# Fitting a minibinder to a DUF3240 family protein

A β-sheet surface poses a mixed chemical problem. Its nonpolar side chains offer area to bury, its edge strands offer backbone hydrogen bonds, and the charged groups among them must be paired or left in water. The target here, a bacterial DUF3240 family protein, presented such a surface to a 73-residue minibinder. All structures and binding effects described below were computed, and none were measured.

Target sequence: MKFLIITSVKEHEKDVLNLFKKAKITAFSDVDINGFKTNSAENLIDNWFSNSTDKIRSTLFFTFTEKEKIAVLLEAFKQFNQQKNLINPLRAIVLDVAQFI

Starting binder sequence: SNLSEEEKLEEIKALAKKIEAKINEKRRLQGEDLVVEFDEEDIEEAVKETGPEEVMEMFMAALQALLRALENQ

A model of the two together, with the target as the first chain:
């Protein structure tokens, strides 16, 4: 079982949903967010909680799913990012989940 | 504000712990008994592959998203 975090600019939200369908990912959460366009190591925490004018409307997706579906999705994301202008690529982080009982 | 790479990694791990706490709170409200804990090696690998600034941004966004989801129940 893996935890998957994805961010996308709002323009690409429908494309992400289509890629989820292709990967057979049917259970996920999404939330509108403000992303920051940054090339610097400025304090990112302060930027999230400040009144910044450089906010980019984005969507965050997260889900728990199996590694096979993630592999299909990440390959599709790679192809999408290559075919589109990469100024605002799809971004993904995959974390393994350790369970305590 | 000039954080070393080690200090950035520790802040990312702290953010990951906050995300875990919110996920576990949401799962408990949905009647699930399992406790989620992220593997620190995977966090370190994500930082290495993606860069610490991008990982921090994504984790902060995830935490904010989870906070909003709990408010809108």
């Amino acid at each position: 079982m893996k935890f998957l975090i994805i961010t996308s600019v709002k323009e690409h939200e429908k494309d992400v949903l289509n890629l989820f369908k292709k990967a057979k990912i049917t259970a996920f959460s999404d939330v509108d967010i403000n992303g920051f366009k940054t090339n610097s190591a400025e304090n990112l925490i302060d930027n999230w909680f400040s009144n910044s004018t450089d906010k980019i409307r984005s969507t965050l997706f997260f889900t728990f799913t199996e590694k096979e579906k993630i592999a299909v999705l990440l390959e599709a994301f790679k192809q999408f990012n290559q075919q589109k202008n990469l100024i605002n690529p799809l971004r993904a982080i995959v974390l393994d989940v350790a369970q305590f009982i | 504000s000039n954080l070393s790479e080690e200090e950035k990694l520790e802040e990312i791990k702290a953010l990951a712990k906050k995300i875990e706490a919110k996920i576990n709170e949401k799962r408990r409200l949905q009647g699930e008994d399992l406790v989620v804990e992220f593997d620190e090696e995977d966090i370190e690998e994500a930082v290495k592959e993606t860069g610490p600034e991008e990982v921090m941004e994504m984790f902060m966004a995830a935490l904010q998203a989870l906070l909003r989801a709990l408010e809108n129940q």

In the starting model, the binder's first helix touched target Phe3 and Phe64, and its short strand ran beside the target segment from Asp96 to Phe100. Its second helix met target Leu95 and Asp96. Its third lay across target Ile5, Arg91 and Ile93 and reached the helical residues Leu44 and Trp48. Each step was compared with the reference, the best design up to that point.

## Step 1: Phe38→Ile

The model said that Phe38→Ile weakened the interface with the target. Phe38, on the binder's strand, had packed against target Phe3, Leu95 and Val97, and with isoleucine no reliable placement of the binder emerged. Isoleucine is nonpolar but shorter and branched near the backbone, so it probably could not fill the space as the ring had. The starting design remained the reference.

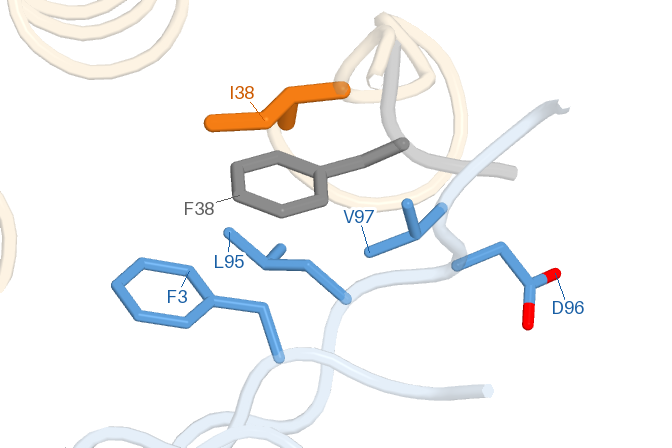
Phe38→Ile near target Phe3, Leu95, Asp96 and Val97, with the old side chain gray, the new one orange and target residues blue. The close-ups each come from a single predicted structure, whose polar contacts are dashed; the text counts only contacts that most of the models share.

## Step 2: Val36→Ala, Glu54→Asp and Met60→Val

With these three swaps, predicted binding suffered. On the binder's strand, Val36 had touched target Phe64 and Val97. In the third helix, Glu54 had formed a salt bridge with target Arg91, and Met60 had rested on target Leu44, Ile45 and Trp48. Every replacement was shorter, suggesting a loss of reach, but the complex was too uncertain to show which mattered. None was kept.

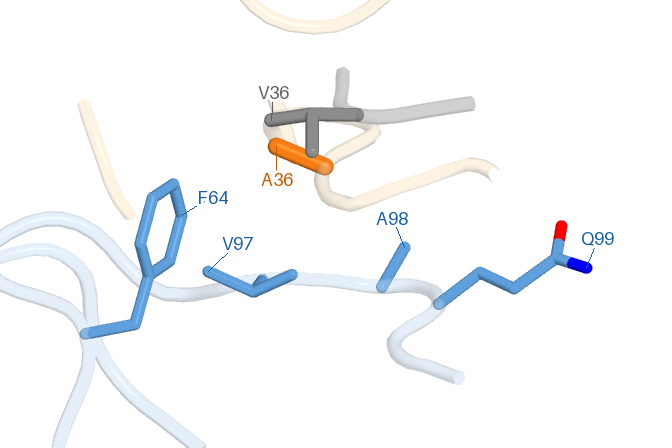
Val36→Ala beside target Phe64, Val97, Ala98 and Gln99.

## Step 3: Glu37→Val and Glu53→Phe

With Glu37→Val and Glu53→Phe in place, the binder was predicted to underperform the reference. Glu37, in the strand, had made a backbone hydrogen bond with target Ala98 and lain against target Phe100, while Glu53, in the third helix, had touched target Ala41. The variant had no dependable binding geometry, and the old contacts did not explain why. Both glutamates stayed.

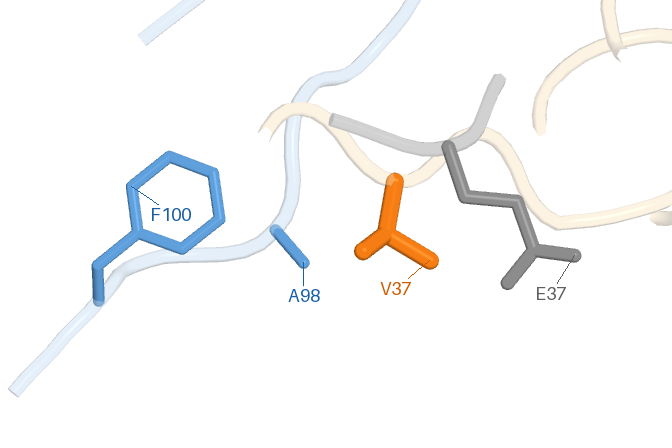
Glu37→Val beside target Ala98 and Phe100.

## Step 4: Ser1→Val and Phe59→Leu

Our calculations indicated that Ser1→Val with Phe59→Leu disfavored complex formation. Ser1, at the binder's terminus, had no lasting contact with the target, whereas Phe59, in the third helix, had covered target Ile5, Ile93 and Leu95. The variant could not be positioned with confidence. Losing the broad ring was the likelier cause, although it was not tested alone. The pair was discarded.

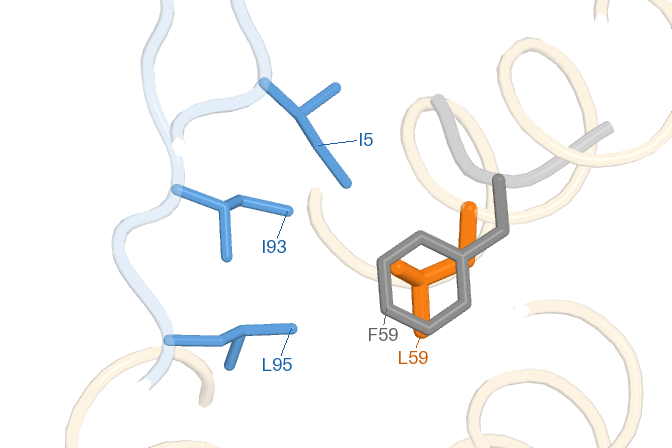
Phe59→Leu near target Ile5, Ile93 and Leu95.

## Step 5: Phe38→Glu

Put simply, Phe38→Glu was expected to make the binder stick less tightly. The strand's ring contacts with target Phe3, Leu95 and Val97 again gave way to an uncertain complex. Burying a carboxylate among nonpolar groups is costly, but isoleucine had also fared worse, so the shared cause was probably the missing ring. Phe38 was retained.

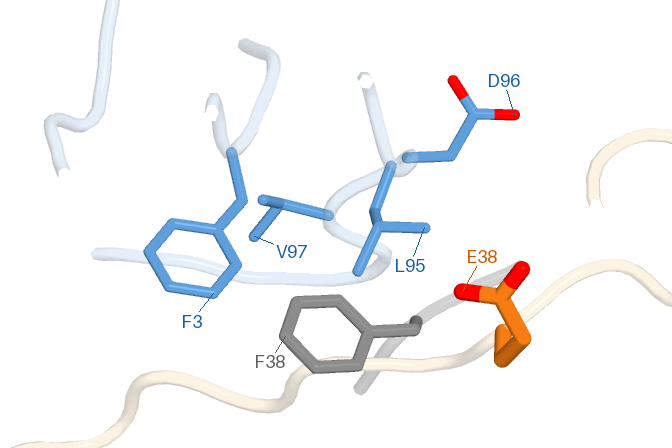
Phe38→Glu near target Phe3, Leu95, Asp96 and Val97.

## Step 6: Ile23→Leu and Val35→Asp

According to the model, Ile23→Leu with Val35→Asp strengthened the interface. In the first helix, Leu23 touched target Phe3 and Phe64, as isoleucine had. In the strand, Val35 had only grazed target Ala98, Gln99 and Phe100, but Asp35 packed against Phe100 and formed a backbone hydrogen bond with it.

Longer strand pairing was a plausible source of the gain. Because the bond joined two backbones, however, any help from the aspartate side chain was indirect, and leucine may also have contributed by suiting a helix better. Both swaps entered the reference.

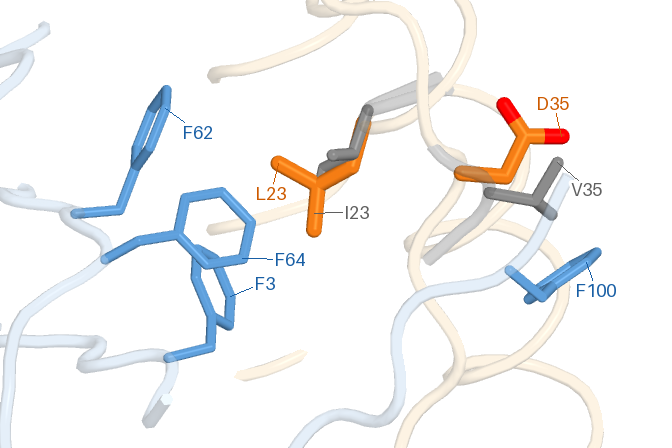
Ile23→Leu and Val35→Asp with target Phe3, Phe62, Phe64 and Phe100.

## Step 7: Asp42→Ser

As for Asp42→Ser, predicted binding improved greatly. Asp42, in the binder's second helix, had packed against target Leu95 and Asp96 and hydrogen-bonded to the Asp96 backbone, at the price of bringing two negative charges together. Serine preserved the packing and a hydrogen bond to that backbone without the charge. Relief of repulsion, by a side chain small enough to fit, most likely explained the gain. This design became the reference.

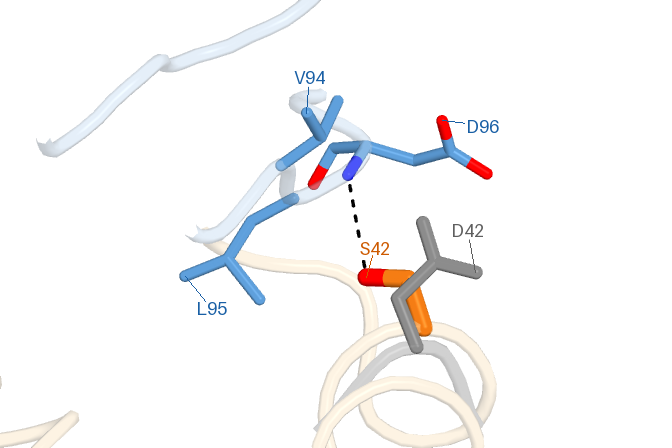
Asp42→Ser beside target Val94, Leu95 and Asp96.

## Step 8: Met58→Ile

Carrying Met58→Ile, the binder roughly matched the reference in the predictions. Met58, in the third helix, had touched target Ile5, Ile6, Thr7, Arg91, Ala92 and Ile93. Isoleucine lost Ile6 and Ala92 but held the rest, suggesting that either nonpolar side chain covered the important part of the patch. The reference kept methionine.

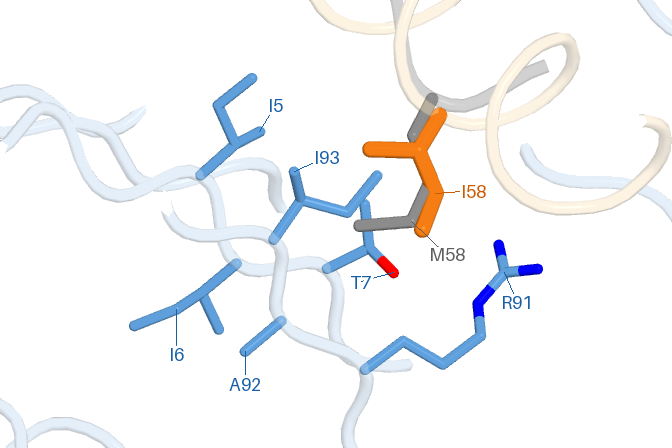
Met58→Ile among target Ile5, Ile6, Thr7, Arg91, Ala92 and Ile93.

## Step 9: Ser42→Leu and Glu57→Trp

The calculations indicated that Ser42→Leu with Glu57→Trp strongly disfavored complex formation. Leucine lacked the hydroxyl with which Ser42 could bond to the target Asp96 backbone, and tryptophan could not reproduce the salt bridge from Glu57, in the third helix, to target Arg91. No credible arrangement of the complex remained. Lost polar pairing or added bulk at either site could have been responsible, and both swaps were dropped.

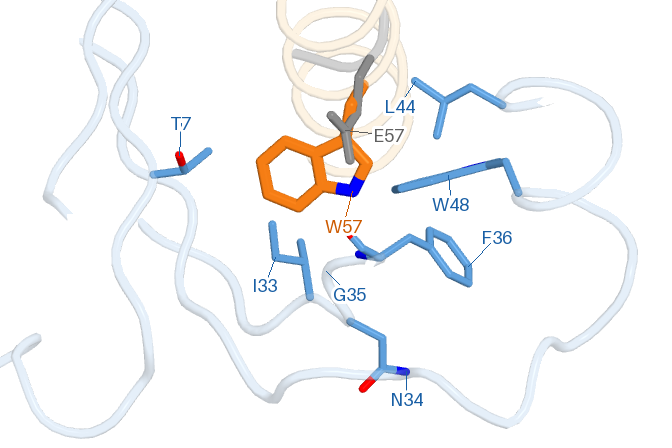
Glu57→Trp with target Thr7, Ile33, Asn34, Gly35, Phe36, Leu44 and Trp48.

## Step 10: Met58→Ile, Ala61→Leu and Arg68→Lys

In short, these three swaps in the third helix were predicted to make the binder stick more tightly. Ile58 made the same contacts as in step 8. Ala61 had scarcely reached target Ile33 and Leu60, whereas Leu61 packed against Ile33. Lys68 preserved arginine's contact with target Val31 and its hydrogen bond to the target Asp32 backbone. Elsewhere, binder Lys26 gained contact with target Phe62, and binder Ala65 with target Leu60.

Since Met58→Ile alone had been neutral, leucine filling a nonpolar gap was an attractive explanation, though no variant isolated it. All three swaps were carried forward.

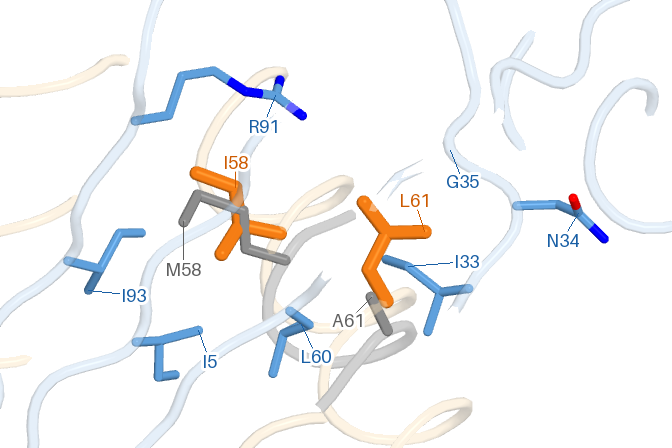
Met58→Ile and Ala61→Leu with target Ile5, Ile33, Asn34, Gly35, Leu60, Arg91 and Ile93.

## Step 11: Glu54→Tyr, Phe59→Tyr and Leu61→Val

The model said that these swaps, all in the third helix, greatly weakened the interface. Tyr54 exchanged the salt bridge with target Arg91 for a hydrogen bond. Tyr59 kept target Ile93 and Leu95 but lost Ile5, and Val61 no longer held target Ile33. The binder shifted, gaining some contacts while its Lys26, Arg27 and Ser42 left target Phe62, Phe64 and Leu95, respectively. A lost charge pair, a hydroxyl on a nonpolar patch and a shorter side chain could each have contributed. The reference stood.

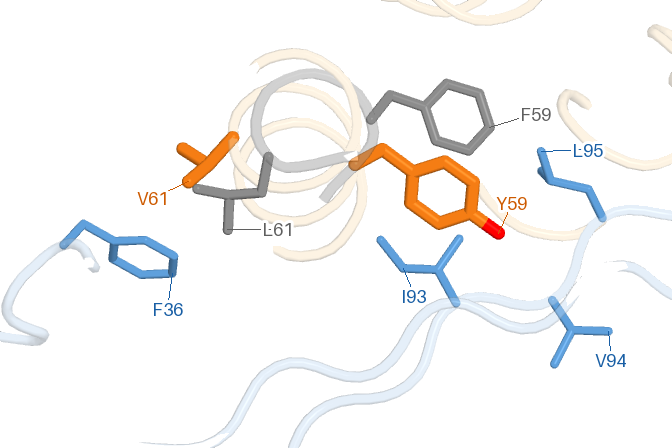
Leu61→Val and Phe59→Tyr with target Phe36, Ile93, Val94 and Leu95, the old binder laid onto the new pose.

## Step 12: Leu23→Glu

In the case of Leu23→Glu, computed binding suffered badly. From the first helix, Leu23 had touched target Phe3, Phe62 and Phe64, of which glutamate kept only Phe64. The binder moved, and despite new contacts elsewhere, its Lys26, Arg27 and Ser42 lost the same packing as in step 11. This aromatic cluster had accepted isoleucine and leucine, so it probably required a nonpolar partner. Leucine stayed.

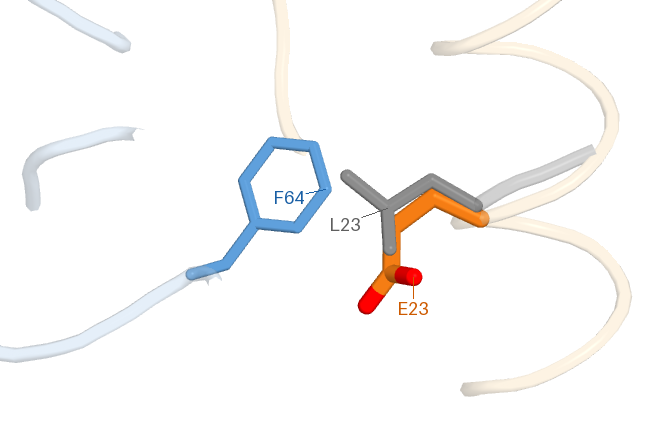
Leu23→Glu beside target Phe64, the old binder laid onto the new pose.

## Step 13: Leu34→Pro, Asp35→Val and Ile58→Met

With these three swaps in place, the modelled binder fell short of the reference. Leu34, in the loop before the strand, had rested on target Gln99, Phe100 and Ile101, but proline made no consistent contact. Val35 lost the backbone bond to target Phe100, and Met58 traded target Thr7 for Ala92. Binder Lys26, Arg27 and Glu37 also lost packing. As the two residues at position 58 had earlier performed alike, a loosened strand end seemed the likelier cause. The swaps were not adopted.

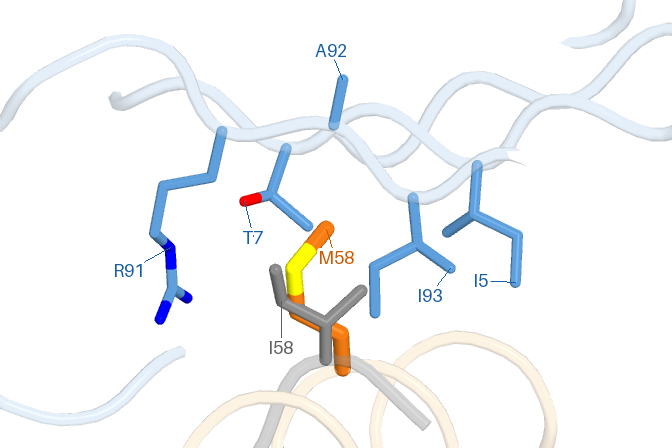
Ile58→Met among target Ile5, Thr7, Arg91, Ala92 and Ile93.

## Step 14: Asp39→Glu, Glu53→Asp and Ala65→Glu

Our calculations indicated that this combination heavily disfavored complex formation. Glu39, just after the strand, kept its backbone bond to target Asp96 and no longer held a like charge close to it. In the third helix, Asp53 gave up target Ala41 for a hydrogen bond to target Trp48, while Glu65 added target Ile33 to alanine's contacts with Val31 and Leu60.

Binder Leu3, Lys8 and Glu11 newly touched target Trp48, but binder Lys68 lost its hold on target Val31 and Asp32, and Lys26 left target Phe62. A carboxylate pressed against nonpolar residues at position 65 may have outweighed any benefit, although the swaps were not separated. None was kept.

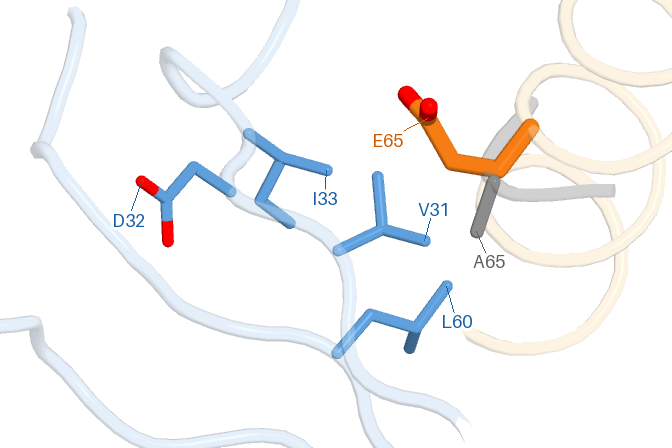
Ala65→Glu near target Val31, Asp32, Ile33 and Leu60.

## Step 15: Arg27→Gln

Put plainly, Arg27→Gln was predicted to make the binder stick far less tightly. Arg27, in the first helix, had lain against target Phe64, which glutamine only brushed. The binder settled differently, making some new contacts while its Leu23, Lys26 and Leu34 lost target Phe64, Phe62 and Gln99, respectively. Arginine's long chain and flat, positive head suit an aromatic ring and may have anchored this side of the interface. It was retained.

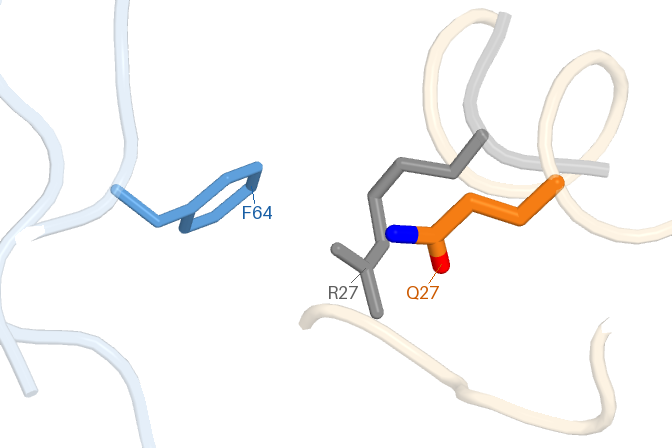
Arg27→Gln beside target Phe64, the old binder laid onto the new pose.

## Step 16: Ser42→Thr and Ala46→Gly

The model said that these two swaps in the second helix sharply weakened the interface. Thr42 hydrogen-bonded to target Asp96 but lost serine's packing and its bond to the backbone. Gly46, like alanine, hardly touched the target. The binder was displaced, with new contacts from its Ile43, Leu61 and Ala65, while its first helix lost packing on target Phe62 and Phe64. Threonine's extra methyl may have crowded the site, or glycine may have loosened the helix. Neither was adopted.

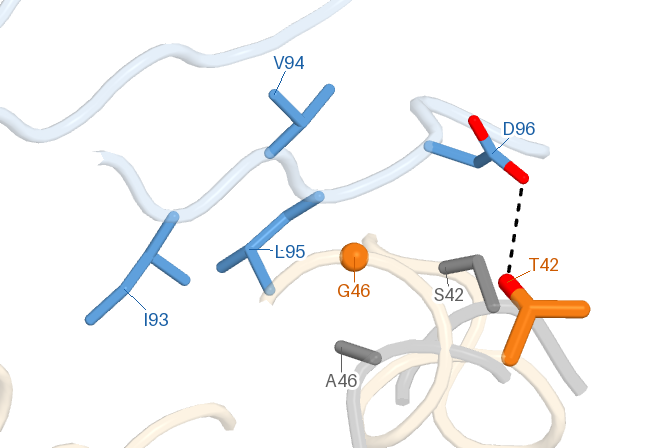
Ser42→Thr and Ala46→Gly with target Ile93, Val94, Leu95 and Asp96.

## The resulting design

The best design was that of step 10, carrying Ile23→Leu, Val35→Asp, Asp42→Ser, Met58→Ile, Ala61→Leu and Arg68→Lys. It was predicted to bind far better than the starting design, and its interface was modelled with confidence.

Final binder sequence: SNLSEEEKLEEIKALAKKIEAKLNEKRRLQGEDLDVEFDEESIEEAVKETGPEEVMEIFMLALQALLKALENQ

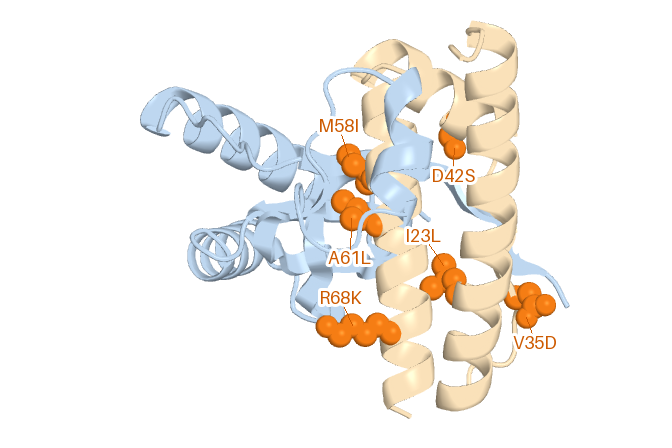
The whole final complex, with the target pale blue, the binder pale orange and side chains that differ from the start as orange spheres.

## What this target wants from a binder

The predictions favored close nonpolar coverage of the sheet. Single swaps supported phenylalanine at binder position 38 against target Phe3, Leu95 and Val97, a nonpolar residue at 23 against the aromatic cluster, and arginine at 27 against target Phe64. Position 58 accepted methionine or isoleucine. Combined swaps pointed, less certainly, to phenylalanine at 59 over target Ile5 and Ile93, leucine at 61 against target Ile33, and alanine at 65.

At the margins, the predictions favored a small, neutral hydrogen-bonding residue, serine, at binder position 42 beside target Asp96. The best design also paired the backbones of binder residues 35, 37 and 39 with target Phe100, Ala98 and Asp96, supported that strand with Leu34, and set binder Glu54 and Glu57 against target Arg91.

The changes to avoid, on these predictions, were a negative charge at binder position 23, 38 or 42 and the shortening of Phe38 or Arg27. Larger residues at 42, a charge at 65 and the loss of either salt bridge also accompanied poorer designs, though only alongside other swaps.